A nanobody against a Bacteroidaceae DUF3244 protein

Our target was a DUF3244 domain-containing protein from the Bacteroidaceae, and the sequence used may represent just one domain of it. The binding site lay mainly on beta strands, with a few loop residues around the edges.

Target sequence: MKKIFLLFMGLVLFSDYAFADKNIELKTNESPVSVSQNQIPINATQSSTAIDILFLKGAVYKVIVTGAEGIVYQNEITVKTFDTVIIDISQYKSGNYNIYFYDKEGNEITGDFVL

The binder was a nanobody, a single antibody domain of 126 residues with three binding loops, CDR1, CDR2 and CDR3.

Starting nanobody: DVQLVESGGGLVQAGGSLRLSCAASGFTFSNYPMYWGRQAPGKGREWVSGITPKGSLTAYASSVKGRFTISRDNAKNTLYLQMNNLKPEDTALYYCVKKASIKIGGATITTGIDYWGQGTQVTVSS

Structure prediction before any mutation:
């Protein structure tokens, strides 16, 4: 993580910014009781070039990313504890996106990000 | 050839701290998630912590969460584990681990063979 200190007004304030990674807040559609992040077995972050996804438990997921033009990424993956999937978004257009994880039991985990 | 060389282990009293290092070579370190694993006497190997290629996400086994911090320095090809408030049950051989990965359909997915270093011994006395 890079800390950015604002030194002066004007052009300097924007010319040296590094793109900071952003958490993607994940939610379940069928989670009426708990809002704890510890119950969702997936963590995700966005950078300027990638979505990094870290799986905390083994599972099979169908992973779908949608943007303004529809589905931009779709795959079914088998993951083990601490496995990582890194989706390359360097060629994605600016806009709003959703990401979906469907497990074999029909559970849906969702999040969104903006480019 | 993938090489992972751990260091920084030793004997420490309970409540103490150690910092483990892992020097990595033979692959583009910054492109891969990295992990610490450990094996206590008489037990199987277990995962301790993991970190994404850019360091944006970390994960910890419940037994070490809040006490251990994984980090990486991609400019130095080095993985770290800061271990605080050590307990006798943390006594183990600690391993730096790289997983194999493949690129499929616009993503890189970890899969296949784990590469484990030779390990560094951590011994926590009462």

Residues are numbered sequentially along each chain, without an antibody numbering scheme. All the structures and binding effects here were predicted by a model, and none should be taken as an experimental result.

Let's begin with the starting complex. The nanobody's CDR3 ran alongside a target strand, pairing backbone to backbone with Thr84, Ile86 and Asp88. CDR2 lay over the target's Asn43 to Thr45 and Leu54, while CDR1 and the framework met the target's Phe82. A script then chose edits one at a time, each made on the best design so far, which we'll call the template. Every edited position belongs to the nanobody.

1. The first trial, Tyr35→Leu in CDR1, left predicted binding essentially unchanged. The tyrosine had packed against the target's Phe82 and hydrogen-bonded to that residue's backbone and to Thr84. Leucine kept the packing but could make neither bond, and in CDR2 the nanobody's Ser56 stopped packing against the target's Thr45. Apparently a suitable nonpolar contact with Phe82 could serve without those hydrogen bonds. With nothing gained, the starting design remained the template.

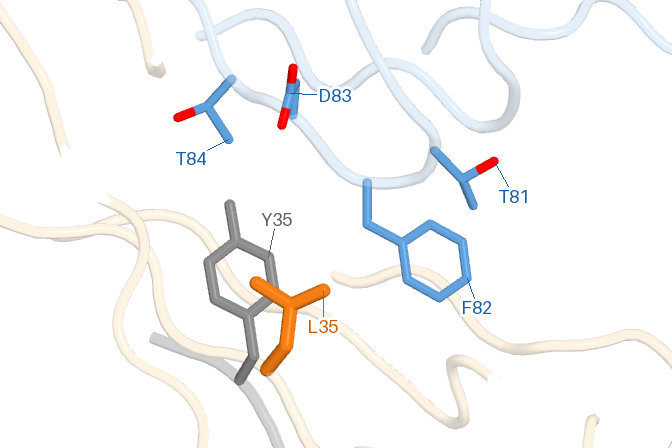
Tyr35→Leu beside the target's Thr81, Phe82, Asp83 and Thr84, with the old side chain in gray, the new one in orange and target residues in blue. In every panel, a dashed line is a polar contact in that particular model; the description keeps to bonds found in a majority of the models.

2. Pro53→Val, in CDR2, brought a large predicted loss. Proline had rested on the target's Ile86, whereas the valine variant could not be placed on the target with confidence. Both residues are small and nonpolar, but proline's ring restrains the backbone, while valine branches right beside it. That branching may have suited the loop poorly, although we had no reliable structure to confirm it. Proline stayed.

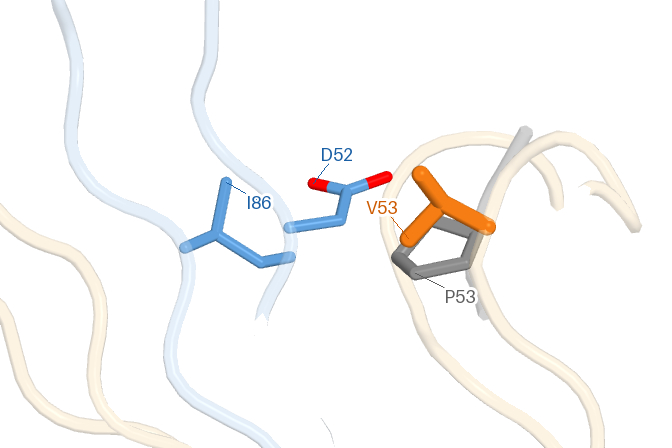
Pro53→Val with the target's Asp52 and Ile86.

3. With Lys99→Tyr in CDR3, predicted affinity was much lower. The lysine had formed a salt bridge with the target's Asp83, and after the edit the model found no dependable binding arrangement. Tyrosine removes the positive charge and puts a rigid ring in place of a flexible chain. Losing the charge pair is a plausible cause, though the ring's bulk could also have mattered. The edit was dropped.

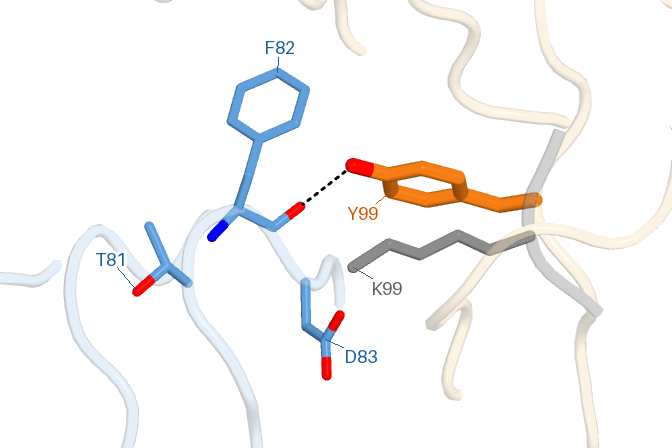
Lys99→Tyr near the target's Thr81, Phe82 and Asp83.

4. Ala107→Thr, further along CDR3, scored below the template in predicted binding. Alanine's methyl group had nestled against the target's Tyr73 and Ile87, in the stretch where the two backbones paired. With threonine, the position of the nanobody became uncertain. A larger, partly polar side chain probably fitted this close nonpolar contact less well, and alanine was retained.

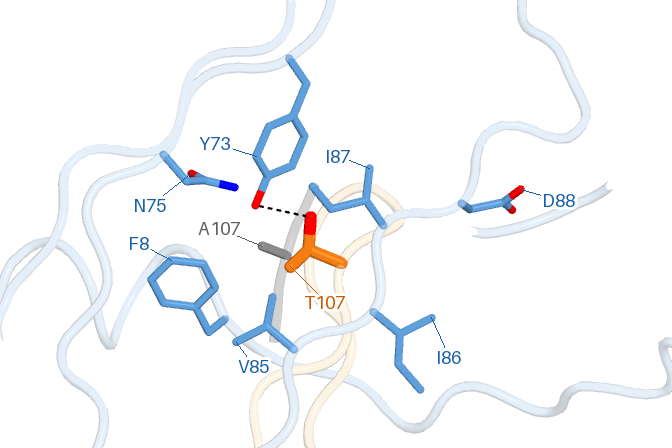
Ala107→Thr among the target's Tyr73, Asn75 and Val85 to Asp88, with Phe8 also drawn.

5. Next door, Gly106→Tyr sharply reduced predicted binding. Glycine had made a backbone-to-backbone hydrogen bond with the target's Asp88, and the variant yielded no trustworthy complex. Tyrosine has the backbone atoms for that same bond, so why should it matter? Glycine can adopt angles that other residues find costly, and it takes up almost no room. Either property may have been needed at this end of the strand pairing, and the template kept its glycine.

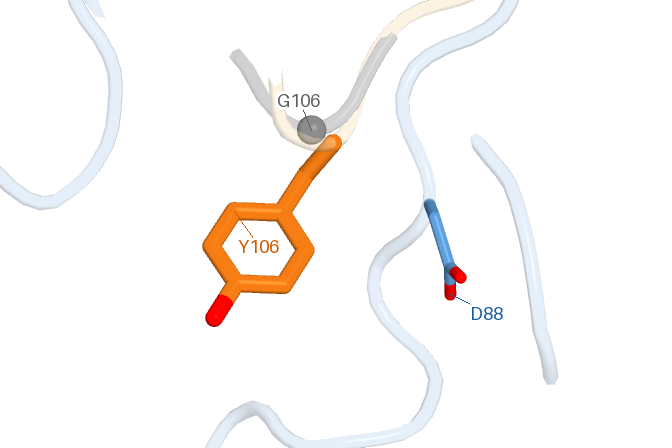
Gly106→Tyr next to the target's Asp88.

6. Leu57→Ile, in CDR2, ranked far lower in predicted binding. Leucine had spread across the target's Asn43, Ala44, Thr45 and Leu54, but its isomer gave no well-defined binding mode. The two have the same atoms and similar hydrophobicity, differing in where the side chain branches. This suggests that the patch was selective for shape, and that even a conservative edit could upset it. Leucine was kept.

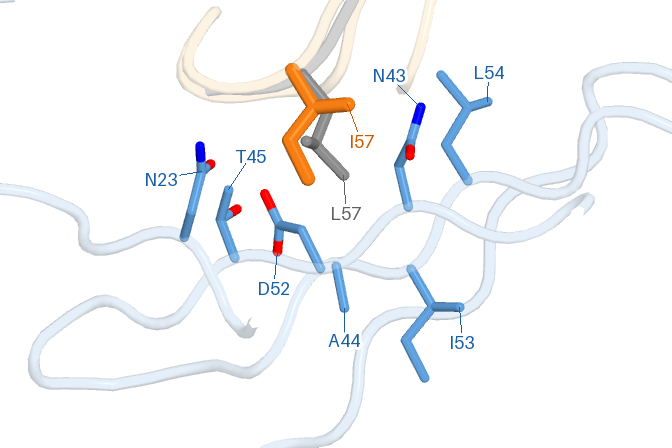
Leu57→Ile, with the variant laid onto the earlier design's pose, among the target's Asn23, Asn43 to Thr45 and Asp52 to Leu54.

7. Ala107→Asp produced a predicted loss. As with threonine, alanine's contact with the target's Tyr73 and Ile87 gave way to an uncertain complex. A carboxylate is costly to remove from water and press against nonpolar groups. Since the uncharged threonine had also lost ground, however, added size or polarity was a likelier common cause than charge alone. The template did not change.

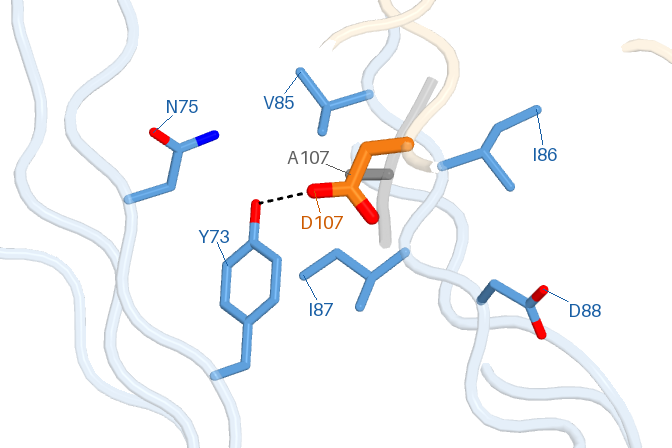
Ala107→Asp with the target's Tyr73, Asn75 and Val85 to Asp88.

8. Back in CDR1, Tyr35→Phe scored far below the template for predicted affinity. The edit removed only the hydroxyl that had bonded to the target's Phe82 backbone and Thr84, yet the nanobody was no longer reliably positioned. It is tempting to blame those missing bonds, but remember that leucine lacked them too and was tolerated. The contacts did not explain the difference. Tyrosine stayed in place.

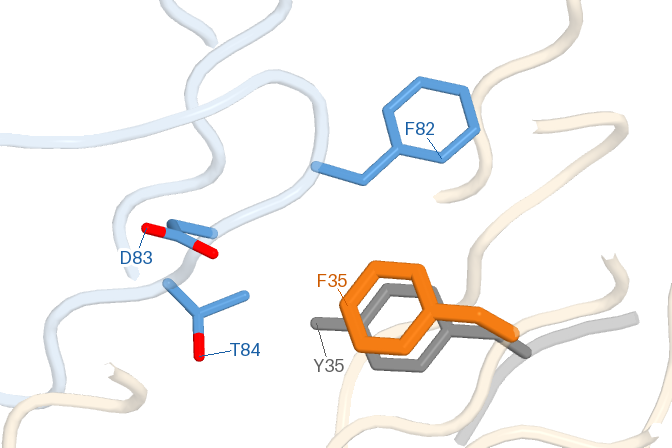
Tyr35→Phe beside the target's Phe82, Asp83 and Thr84.

9. Ile109→Tyr, in CDR3, improved predicted binding. Isoleucine had touched only the target's Val85. Tyrosine preserved that contact, extended the packing to Ile77, and hydrogen-bonded to Tyr73 and Asn75. This part of the target offered nonpolar surface with polar groups just beyond it, and a ring tipped with a hydroxyl seemed well matched to both. The Tyr109 design became the template.

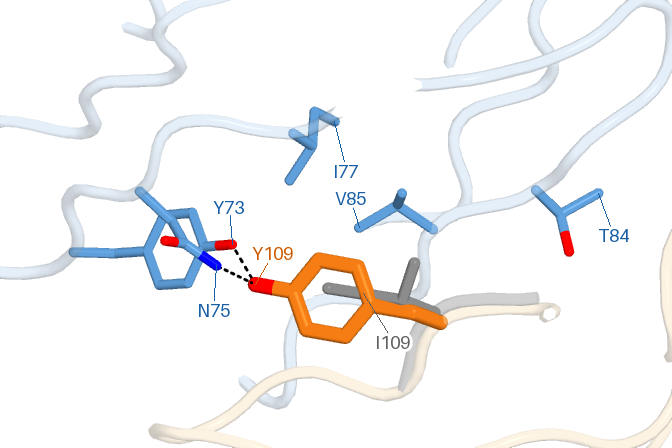
Ile109→Tyr with the target's Tyr73, Asn75, Ile77, Thr84 and Val85.

10. Ser101→Thr, also in CDR3, gave a large predicted gain. Neither serine nor threonine made a lasting contact with the target. The contact that appeared was elsewhere, between the nanobody's Leu57 and the target's Ile53. Threonine's extra methyl group restricts the backbone and tends to favor extended conformations, so it may have steadied CDR3 and adjusted how the whole nanobody sat. That is an inference, since the contacts alone hardly accounted for so large an effect. The new template carried both Thr101 and Tyr109.

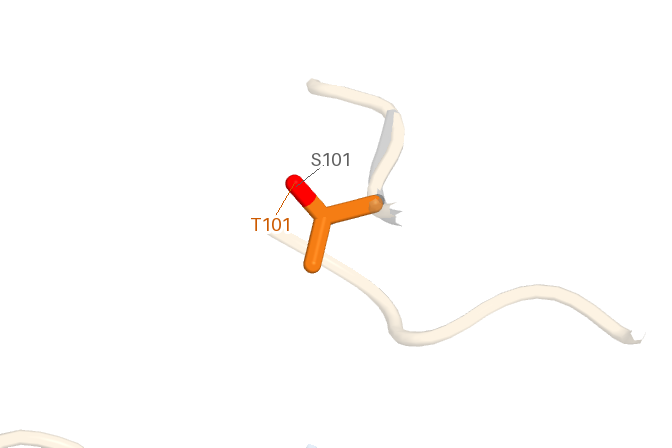
Ser101→Thr, with no target residue close enough to be drawn.

11. For Pro53→Ala, predicted affinity was lower than the template's. Proline had packed against the target's Ile86, while alanine made no persistent contact at all. Its lone methyl group probably fell short of that surface, and the loop also gave up proline's restraint. We stayed with proline.

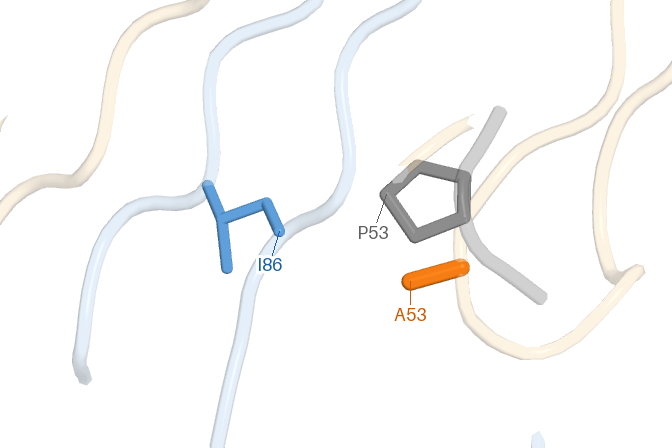
Pro53→Ala opposite the target's Ile86.

12. Pro53→Trp ranked about level with the template in predicted binding. Tryptophan maintained the contact with the target's Ile86, and both packed against Asp52 and hydrogen-bonded to it. The nanobody's Lys54 also gained a salt bridge to the target's Asp21. So proline was replaceable, and more contacts did not automatically mean a better design. Perhaps the new interactions only made up for the lost ring restraint, a compensation that valine and alanine could not offer. The edit was not carried forward.

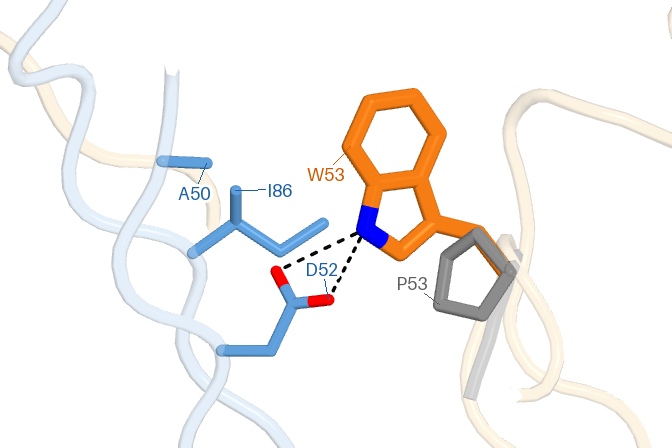
Pro53→Trp with the target's Ala50, Asp52 and Ile86.

13. Tyr35→His led to a large predicted loss. In this template, the tyrosine packed on the target's Phe82 and bonded to its backbone, though no longer to Thr84. With histidine, no convincing complex emerged. Histidine is shorter and more polar, but that could not account for phenylalanine's similar result. Both alternative rings had fared badly where leucine had held level, for reasons the contacts left open. Tyrosine was again retained.

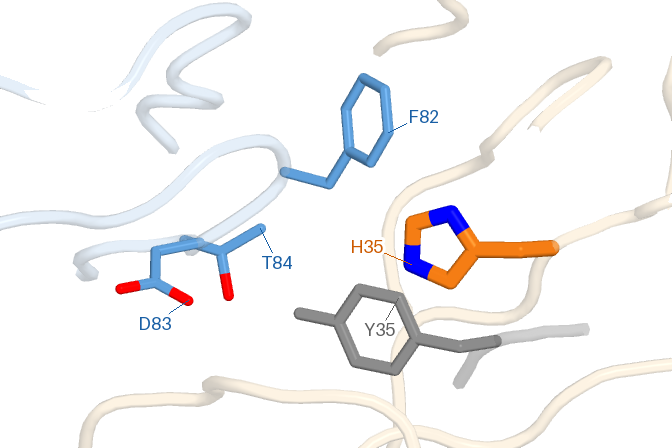
Tyr35→His beside the target's Phe82, Asp83 and Thr84.

14. Predicted binding was greatly reduced by Ala107→Tyr. Where alanine had fitted against the target's Tyr73 and Ile87, the large ring left the docking unresolved. Every replacement tried here was bigger than alanine, and each scored below its template. The simplest reading is that there was little spare room, so that extra bulk disturbed the neighboring backbone pairing. Alanine remained.

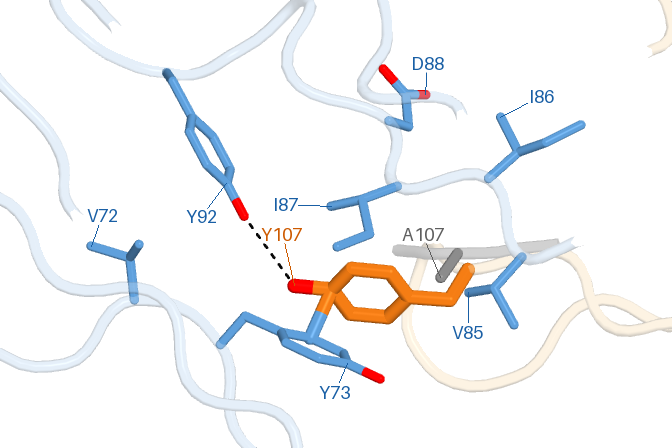
Ala107→Tyr among the target's Val72, Tyr73, Val85 to Asp88 and Tyr92.

15. Gly112→Asp, in CDR3, raised predicted affinity. Glycine had no stable contact with the target, whereas aspartate lay against Lys80, in a target loop, and formed a salt bridge with it. Compare this with aspartate at position 107, which faced a snug nonpolar patch. Here the same side chain had a positive partner within reach, which probably explains the gain. Asp112 joined Thr101 and Tyr109 in the template.

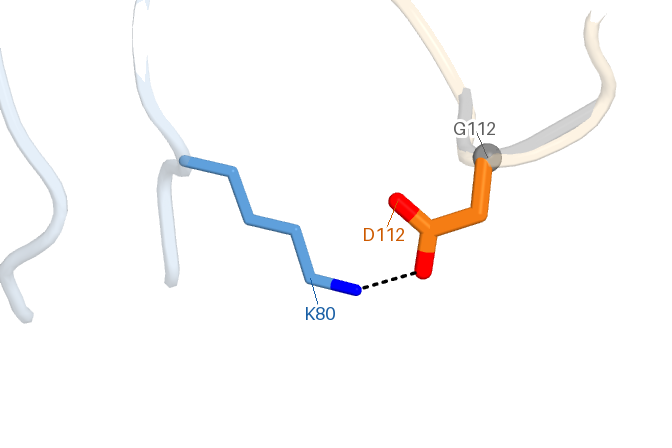
Gly112→Asp with the target's Lys80.

16. Gly55→Ala, in CDR2, made no appreciable difference to predicted binding. Neither residue engaged the target consistently, and the nanobody's neighboring Ser56 lost its packing against the target's Asp21. The loop seemed to tolerate a methyl group here without profiting from it, so the template was left as it was.

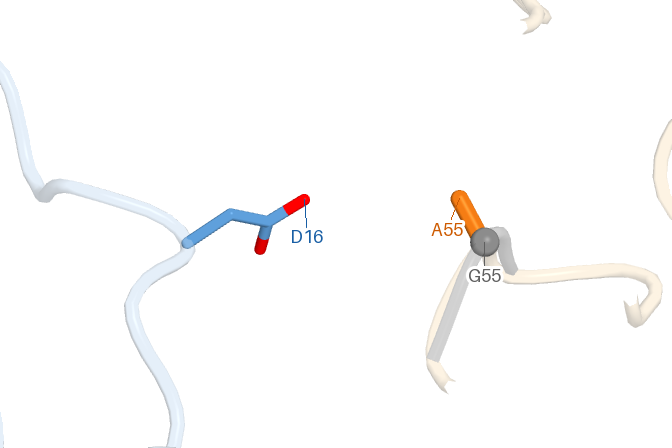
Gly55→Ala with the target's Asp16.

The best design overall was therefore the one from trial 15, carrying Ser101→Thr/Ile109→Tyr/Gly112→Asp, all in CDR3. It ranked far above the starting nanobody in predicted binding, and its interface was modelled with confidence.

Final nanobody: DVQLVESGGGLVQAGGSLRLSCAASGFTFSNYPMYWGRQAPGKGREWVSGITPKGSLTAYASSVKGRFTISRDNAKNTLYLQMNNLKPEDTALYYCVKKATIKIGGATYTTDIDYWGQGTQVTVSS

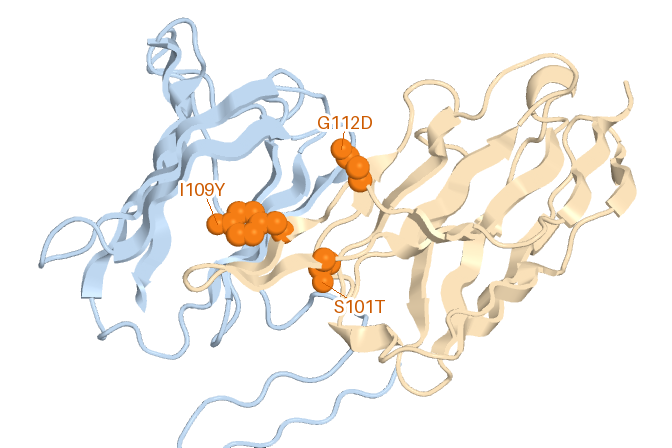
The whole final complex, with the target in pale blue, the nanobody in pale orange and the side chains that differ from the start as orange spheres.

So what does this target want from a binder? The predictions favored a CDR3 that pairs its backbone with the target's Thr84, Ile86 and Asp88, through the nanobody's Thr110, Thr108 and Gly106. Along that stretch they favored glycine at 106, a small alanine at 107 against the target's Tyr73 and Ile87, and a tyrosine at 109 that packs on Ile77 and Val85 while bonding to Tyr73 and Asn75. They also favored complementary charges, with the nanobody's Lys99 facing the target's Asp83 and its Asp112 facing Lys80. Threonine was preferred to serine at 101, apparently for an indirect reason.

Outside CDR3, the predictions favored leucine at 57, lying over the target's Asn43 to Thr45 and Asp52 to Leu54, and proline or tryptophan at 53 against Ile86. Tyrosine or leucine suited position 35 beside the target's Phe82, which the nanobody's Trp47 and Ala59 also touched, although those two were never varied. The edits they disfavored were tyrosine at 99 or 106, larger side chains at 107, valine or alanine at 53, and phenylalanine or histidine at 35. Isoleucine at 57 was disfavored too, a reminder that on this modelled surface similar chemistry was no guarantee of a similar fit.